# Tuning a minibinder against a Lentilactobacillus DUF5776 protein

The target, from a Lentilactobacillus DUF5776 domain-containing protein: MPKNKEITVIAARGVQAYKNKNLTRKTKAYKQGTHLRVKAIVKHNLTTRYQLSNGYFVSANKKLVIQGKA

The starting design, a helical minibinder of 92 residues: GKSLLEQFKEVVERALAELKSAKKAADDKEDKENIDAATRIVRRLLARPELPSPEEMEAYAKEIAGGEDGKKNHLRLDIGPALLEAYRKLVS

Computed backbone of the complex, before any changes:
């Protein structure tokens, strides 16, 4: 990750975090506007995940989150 | 070598495999139902005898993502656009 290791939740309904990189096992949801620190970008099959500093995974879908502080 | 249809169907099969794996791992009824809904559409796409048109593929991607309901299931939101992107890459 570059020196700015953050993403911002832009989806109005927030973003769901998951325990598994295949986006299963719901854990915490983050509201729109939340800044999240990312420790890794993980490719899973056809799609990409951000692994957060707390170990949970979120979708890298640009409709849900964007890179940096927006 | 492989036709464009065959190349695309390999990608669609990978999407189907991802949905099947997620169904097994999911512990939430709503997620399971959404995964099943997306799976039905992906299987319809896989069964086609020829490549969809660009307009048809955009419609498939939207249907797979599930619109408002799909926003509750993030795997659907990822799979739809991924298939559309793979399609566009193949036909460009």
């Amino acid at each position: 990750m570059p020196k700015n290791k953050e993403i911002t939740v832009i989806a109005a309904r927030g973003v769901q975090a998951y325990k598994n990189k295949n986006l299963t096992r719901k854990t915490k949801a983050y509201k729109q506007g939340t800044h999240l620190r990312v420790k890794a970008i993980v490719k899973h099959n056809l799609t990409t995940r951000y692994q957060l500093s707390n170990g949970y995974f979120v979708s890298a879908n640009k409709k849900l989150v964007i890179q940096g502080k927006a | 070598g492989k036709s464009l249809l065959e190349q695309f169907k390999e990608v669609v099969e990978r999407a189907l495999a991802e949905l099947k794996s997620a169904k097994k791992a999911a512990d939430d009824k709503e997620d399971k139902e959404n995964i099943d809904a997306a799976t039905r559409i992906v299987r319809r796409l896989l069964a086609r005898p020829e490549l969809p048109s660009p307009e048809e593929m955009e419609a498939y991607a939207k249907e797979i993502a599930g619109g408002e309901d799909g926003k509750k299931n993030h795997l659907r939101l990822d799979i739809g656009p991924a298939l559309l992107e793979a399609y566009r890459k193949l036909v460009s």

The site combines strands and loops. Binder helix 1 lies against the target's His44, Asn45, Leu46 and Arg49, while helix 4 reaches target Thr47, Ser59, Asn61 and Leu64. At one edge, acidic binder residues pair with target Arg25 and Lys26.

All structures and effects on binding here are computed predictions, not measurements. Substitutions always refer to the binder.

1. The first trial combines V11R and E68Q. Binder Val11, in helix 1, rests on target Leu46, and loop residue Glu68 grazes target Arg13. Together, the changes decrease predicted affinity, and the starting design stays. The new arginine hardly reaches Leu46, and binder Arg14 loses a hydrogen bond to target Asn45. Giving up a nonpolar contact may be the cost, though neither substitution is isolated.

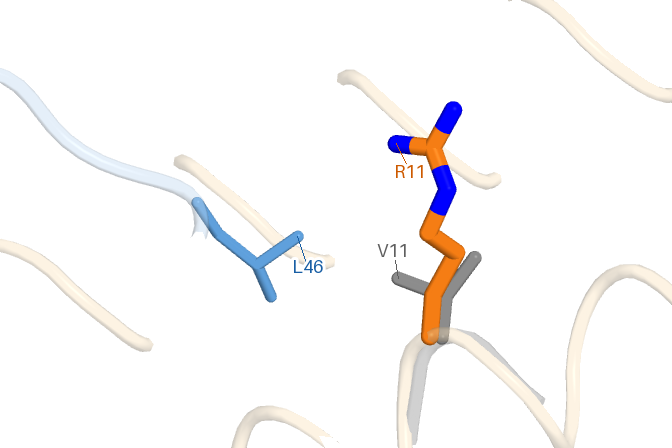
V11R beside target Leu46, with the old side chain gray, the new one orange and target residues blue. The close-ups each come from a single predicted structure, whose polar contacts are dashed; only those that persist from model to model count as bonds in the text.

2. Next come D69E and H74Q. Binder Asp69, in a loop, has no lasting contact, while His74, in helix 4, hydrogen-bonds to the backbone of target Gln16 and lies against Gln16, Tyr18 and Leu64. This variant is predicted to bind better, and both substitutions carry forward. Binder Gln74 now sits against target Leu23, Ser59 and Leu64. Helix 1 also adjusts, with Glu18 gaining hydrogen bonds to the target backbone at Leu46 and Thr47 as binder Val11 and Arg14 lose contacts. The interface seems to reseat, though D69E could contribute without touching the target.

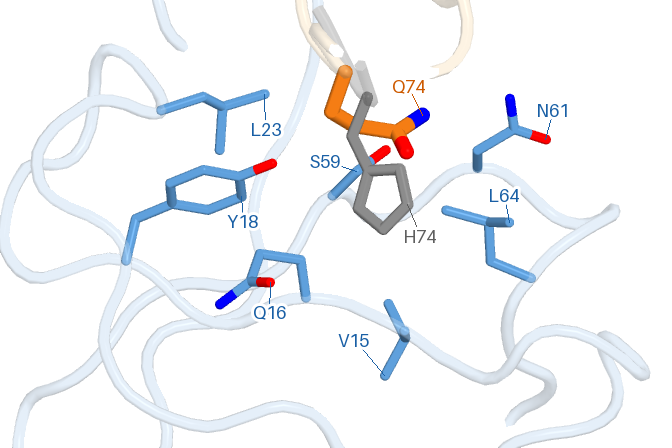
H74Q among target Gln16, Tyr18, Leu23, Ser59 and Leu64.

3. P81D replaces a helix 4 proline that has no regular partner on the target. If you make this substitution, predicted binding goes up, and it is kept. Binder Asp81 hydrogen-bonds to target Asn61 and forms a salt bridge with Lys63, while binder Val11 and Arg14 recover contacts. The new charge pair probably helps, and so may removing a proline, which cannot donate a helical backbone hydrogen bond.

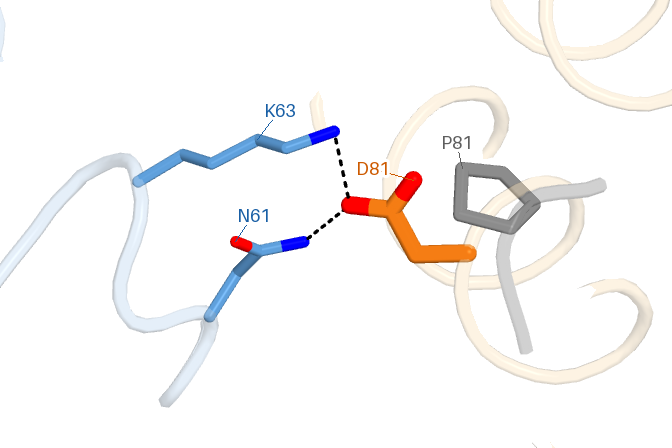
P81D with target Asn61 and Lys63.

4. R14K changes a helix 1 arginine that hydrogen-bonds to target Asn45 and lies across Asn45 and Leu46. The variant is expected to bind about as strongly as the best design so far, and is not adopted. Lysine keeps only the packing against Asn45, but binder Glu18 gains contacts, including a hydrogen bond to the backbone of target Thr47. The losses and gains may cancel.

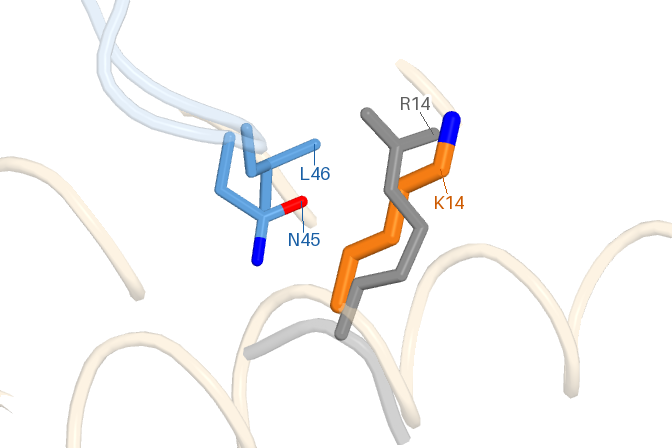
R14K beside target Asn45 and Leu46.

5. This trial makes V11L, A22G, D31G and L75R. Binder Val11 contacts target Leu46, Ala22 brushes target Asn22 and Thr24, Asp31 pairs with target Lys26, and Leu75, in helix 4, rests on target Leu23. The bottom line is much poorer predicted binding. Binder Arg75 finds the target backbone at Asn22 and Leu23, but the Lys26 salt bridge goes and contact with Leu46 fades. Glycines in helices 1 and 2 could also loosen the fold, so the blame cannot be assigned.

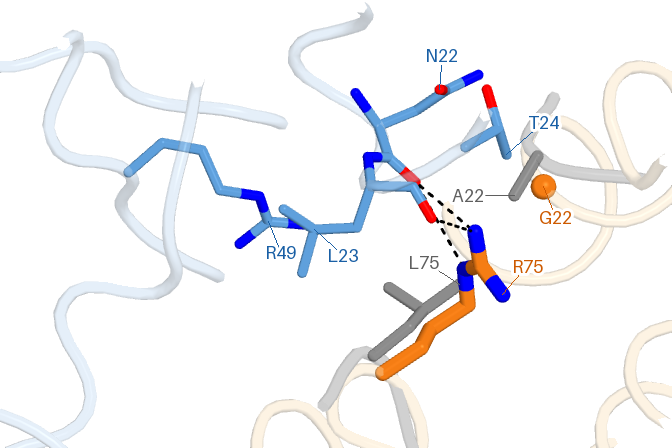
L75R and A22G with target Asn22, Leu23, Thr24 and Arg49.

6. D78L replaces a helix 4 aspartate that touches target Thr47, forms a salt bridge with Arg49 and hydrogen-bonds to Ser59 and Asn61. Computed affinity is far lower than for the best design so far. Leucine fits against Thr47 and Asn61 but makes none of those polar interactions, and binder Arg14 loses its hydrogen bonds to target Asn45. A hydrocarbon of similar shape presumably leaves these polar groups without a partner.

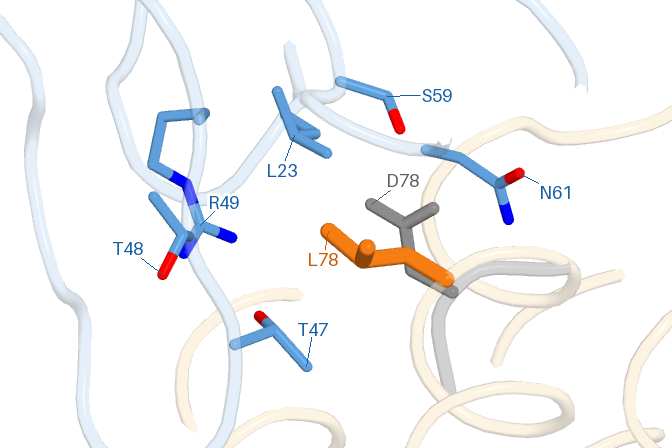
D78L among target Thr47, Arg49, Ser59 and Asn61.

7. Here V11I, R14K, Q74A and D81F come together. Binder Val11 and Arg14 meet the target loop carrying Asn45 and Leu46, Gln74 now contacts target Gln16 and Leu64, and Asp81 engages target Asn61 and Lys63. The combination sharply decreases predicted affinity. Isoleucine preserves the Leu46 contact, but the lysine has no stable partner, and the alanine and phenylalanine only skim the surface. Losing polar contacts on both helices is a plausible cause.

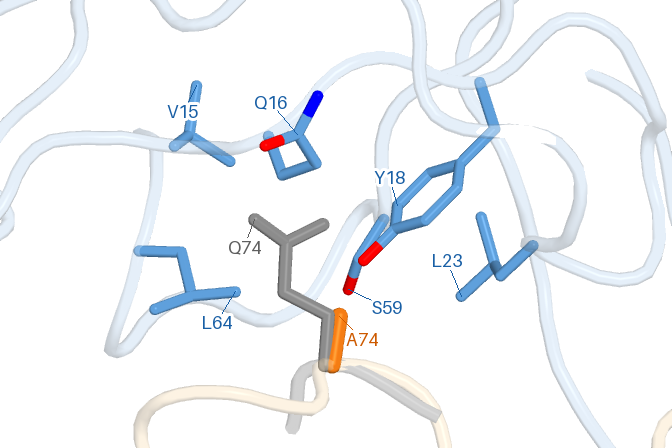
Q74A with target Gln16, Tyr18, Leu23, Ser59 and Leu64.

8. The next set is E18H, E30Y, D31Q and L77K. Binder Glu18 pairs with target Arg49 and hydrogen-bonds to Thr47 and the Leu46 backbone. Binder Glu30 and Asp31, in helix 2, pair with target Lys26, and Leu77, in helix 4, covers target Asn61 and Leu64. This variant is predicted to bind far worse. It cannot be placed reliably, so there are no new contacts to read, but removing three acids that face basic target residues probably matters.

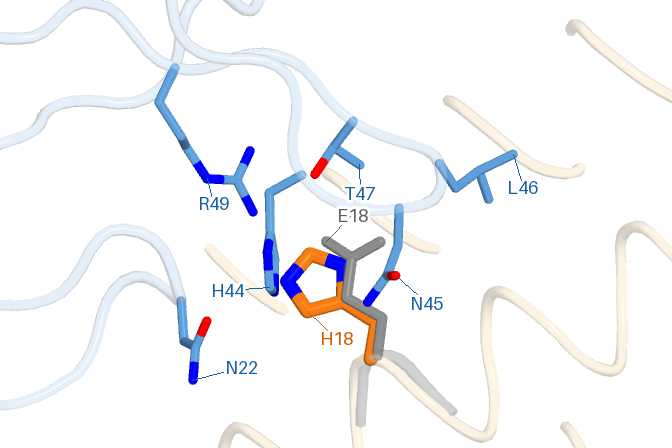
E18H with target His44, Leu46, Thr47 and Arg49.

9. R14K returns alongside S21E. In helix 1, Arg14 hydrogen-bonds to target Asn45, and Ser21 just reaches target Asn22. If you make both substitutions, predicted binding stays about where it was, and neither is kept. Binder Glu21 hydrogen-bonds to target His44 and, through its own backbone, to Asn22. These gains may be offset by losing the arginine's hydrogen bonds and binder Asp31's salt bridge to target Lys26.

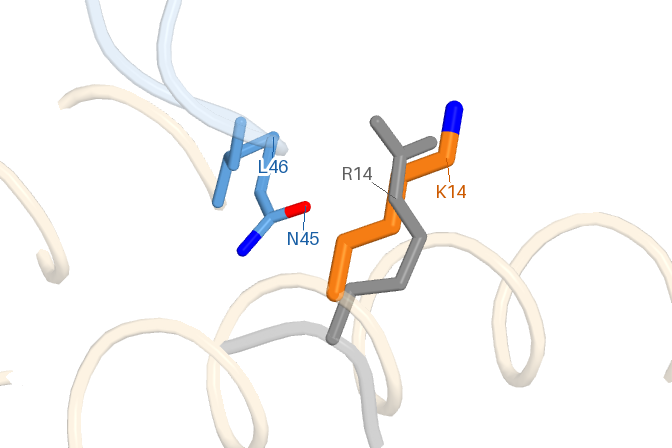
R14K near target Asn45 and Leu46.

10. K71G and L77W alter a loop lysine that grazes target Arg13 and the leucine over target Asn61 and Leu64. Modelled binding is about as strong as for the best design so far, which stands. Tryptophan extends the packing to target Lys63, and glycine stays marginal. Elsewhere contacts come and go, with binder Val11 leaving target Leu46. The extra bulk apparently brings no net benefit in this pairing.

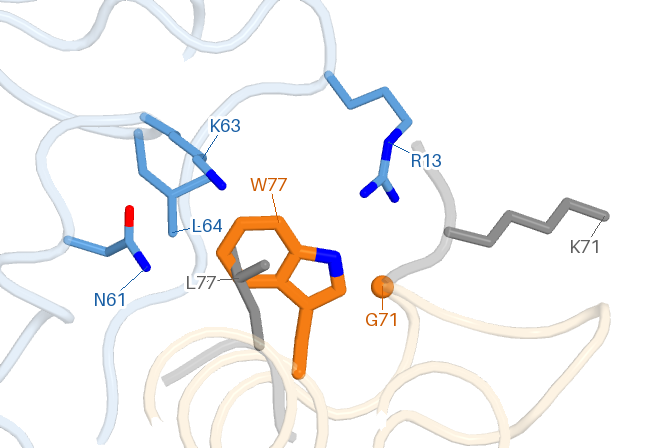
L77W and K71G with target Arg13, Asn61, Lys63 and Leu64.

11. I41T changes a helix 2 isoleucine with no persistent target contact. The bottom line is that predicted binding is essentially unaffected, and isoleucine stays. Threonine does not engage the target either, although binder Ala25 picks up target Thr24. The position is probably too far from the interface to matter much.

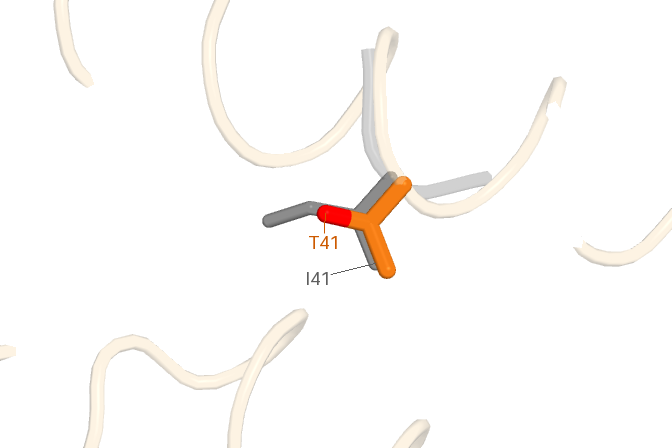
I41T, with no target residue near enough to draw.

12. This trial combines R14K, K20E, S21E and L77V. Binder Arg14 holds target Asn45, Lys20 in the same helix has no regular partner, Ser21 brushes target Asn22, and Leu77 lies on target Asn61 and Leu64. Computed affinity is higher, and all four carry forward. Binder Lys14 rests against target Asn45, while the other new residues touch lightly or not at all. Binder Glu18 gains a hydrogen bond to the backbone of target Thr47, and binder Gln74 trades target Gln16 for Ser59. These contacts do not clearly explain the gain, though added negative charge may suit this basic target.

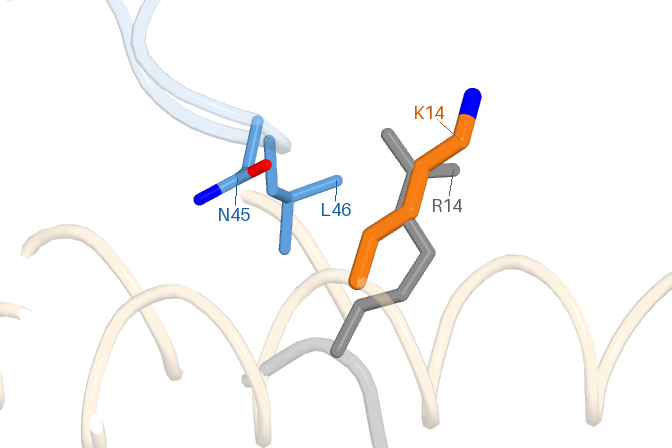
R14K with target Asn45 and Leu46.

13. L75N and D78S both fall in helix 4. Binder Leu75 now only skims target Asn22, Leu23 and Arg49, while Asp78 touches target Thr47 and hydrogen-bonds to Ser59 and Asn61. The pair greatly decreases predicted affinity. The asparagine makes only slight contact, and the serine keeps Thr47 and Ser59 but loses Asn61. A short, neutral side chain may be unable to bridge the site, although L75N could share the blame.

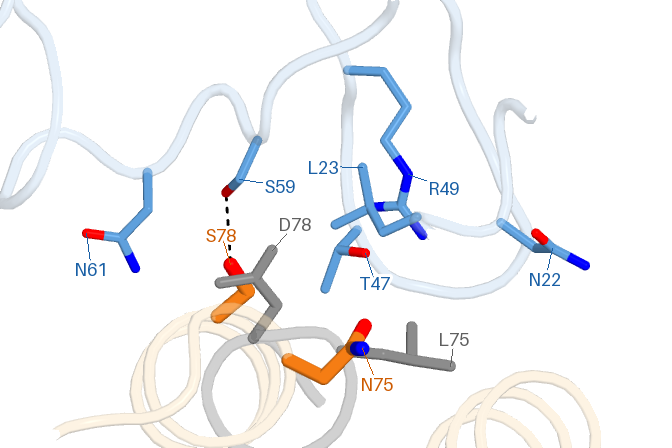
D78S and L75N among target Asn22, Leu23, Thr47, Ser59 and Asn61.

14. Next are E18N, A25Y, A26L and A82I. Binder Glu18 ties together target His44, Leu46, Thr47 and Arg49. Binder Ala25 sits on target Asn22, Ala26 grazes target Thr24, and Ala82 meets target Leu46. This variant is expected to bind far worse. No dependable placement emerges, so the cause is uncertain: the glutamate's charge is gone, and three larger side chains may crowd places where alanine fits.

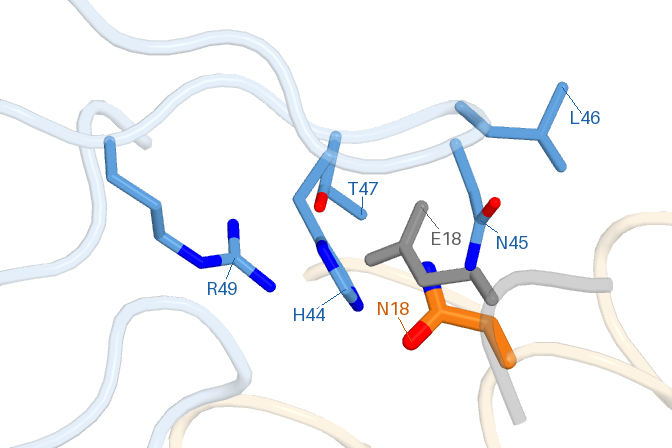
E18N beside target His44, Asn45, Leu46, Thr47 and Arg49.

15. A22Y replaces a helix 1 alanine in light contact with target Asn22 and Thr24. If you make this substitution, predicted binding goes down. The tyrosine lies against Asn22 and hydrogen-bonds to target Arg49, whose salt bridge switches from binder Glu18 to binder Asp78. Disturbing the existing pair seems to cost more than the new contacts return.

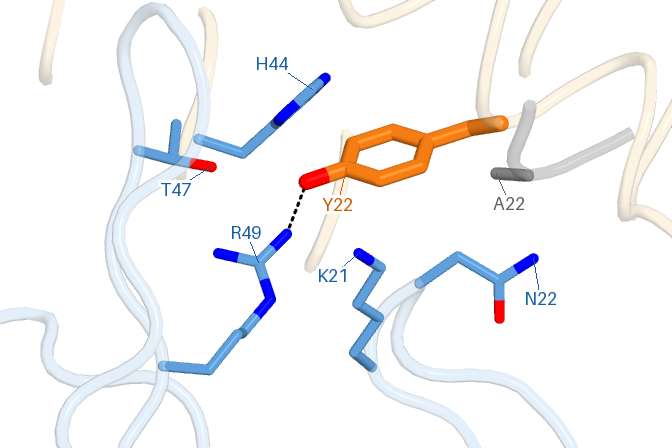
A22Y with target Asn22, His44, Thr47 and Arg49.

16. This trial makes E18G, E21R, D78I and A82R. Binder Glu18 pairs with target Arg49, Glu21 brushes target Asn22, His44 and Asn45, Asp78 bridges target Ser59 and Asn61, and Ala82 touches target Leu46. The variant is modelled as binding far less strongly than the best design so far. Its position on the target is unresolved. Removing three acids and adding two arginines probably both breaks the polar network and repels the basic surface.

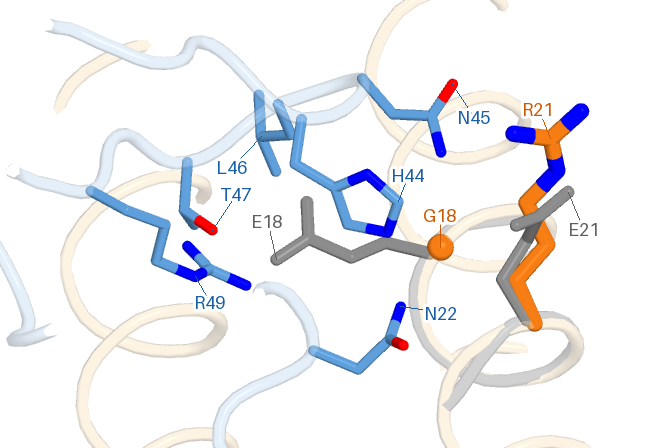
E18G and E21R laid onto the earlier design's pose, with target Asn22, His44, Thr47 and Arg49.

17. D78E adds one methylene to the aspartate that rests on target Thr47 and hydrogen-bonds to Ser59 and Asn61. Computed affinity is far lower. Glutamate keeps the charge and both hydrogen-bond partners but loses the packing against Thr47. That hardly explains so large a drop, though the longer side chain may reach its partners only with strain.

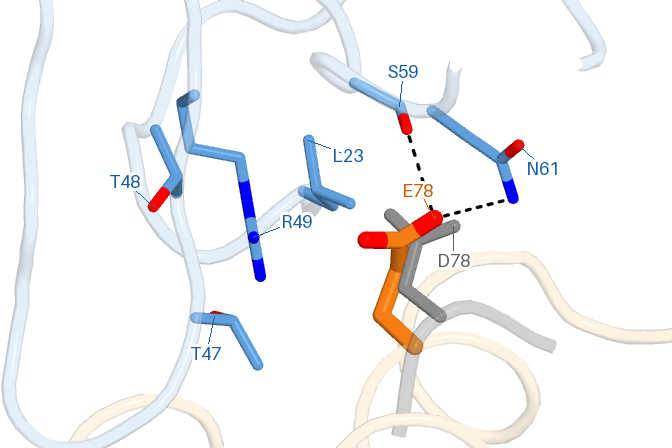
D78E among target Thr47, Arg49, Ser59 and Asn61.

The best design overall comes from trial 12. It carries R14K, K20E, S21E, D69E, H74Q, L77V and P81D, has a confidently modelled interface, and is predicted to bind far better than the starting design.

Its sequence: GKSLLEQFKEVVEKALAELEEAKKAADDKEDKENIDAATRIVRRLLARPELPSPEEMEAYAKEIAGGEEGKKNQLRVDIGDALLEAYRKLVS

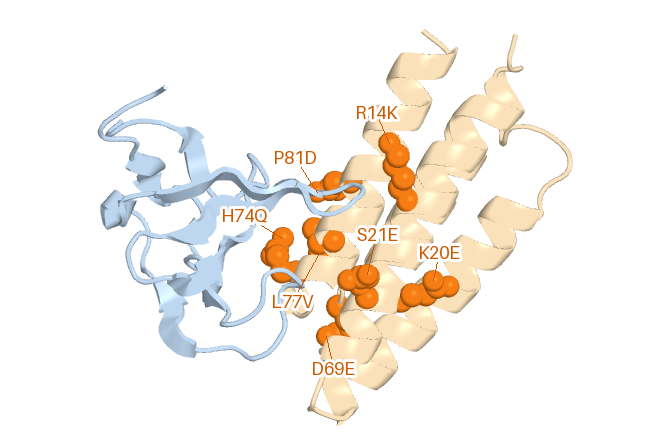
The final complex, with the target pale blue, the binder pale orange and the side chains that differ from the start as orange spheres.

The predictions favor a binder that presents well-placed acids from helices 1 and 4. The clearest case is Asp78, bridging target Ser59 and Asn61 over Thr47: leucine and glutamate each fare far worse, suggesting that both chemistry and length count. Binder Glu18 holds target Arg49 and the backbone of Leu46 and Thr47, though it is only ever replaced alongside other residues. Binder Asp81 adds a hydrogen bond to target Asn61 and a salt bridge to Lys63.

Around these acids, the favored design sets Gln74 against target Ser59 and Leu64, nonpolar Ala82 and Leu83 against target Leu46, Ala25 against target Asn22, and Asp27 opposite target Arg25. Binder positions 14 and 77 look more tolerant, accepting arginine or lysine at the first and nonpolar residues of several sizes at the second. The predictions argue against removing the interface acids, resizing Asp78, or putting a bulky residue at binder position 22, where it can compete for target Arg49.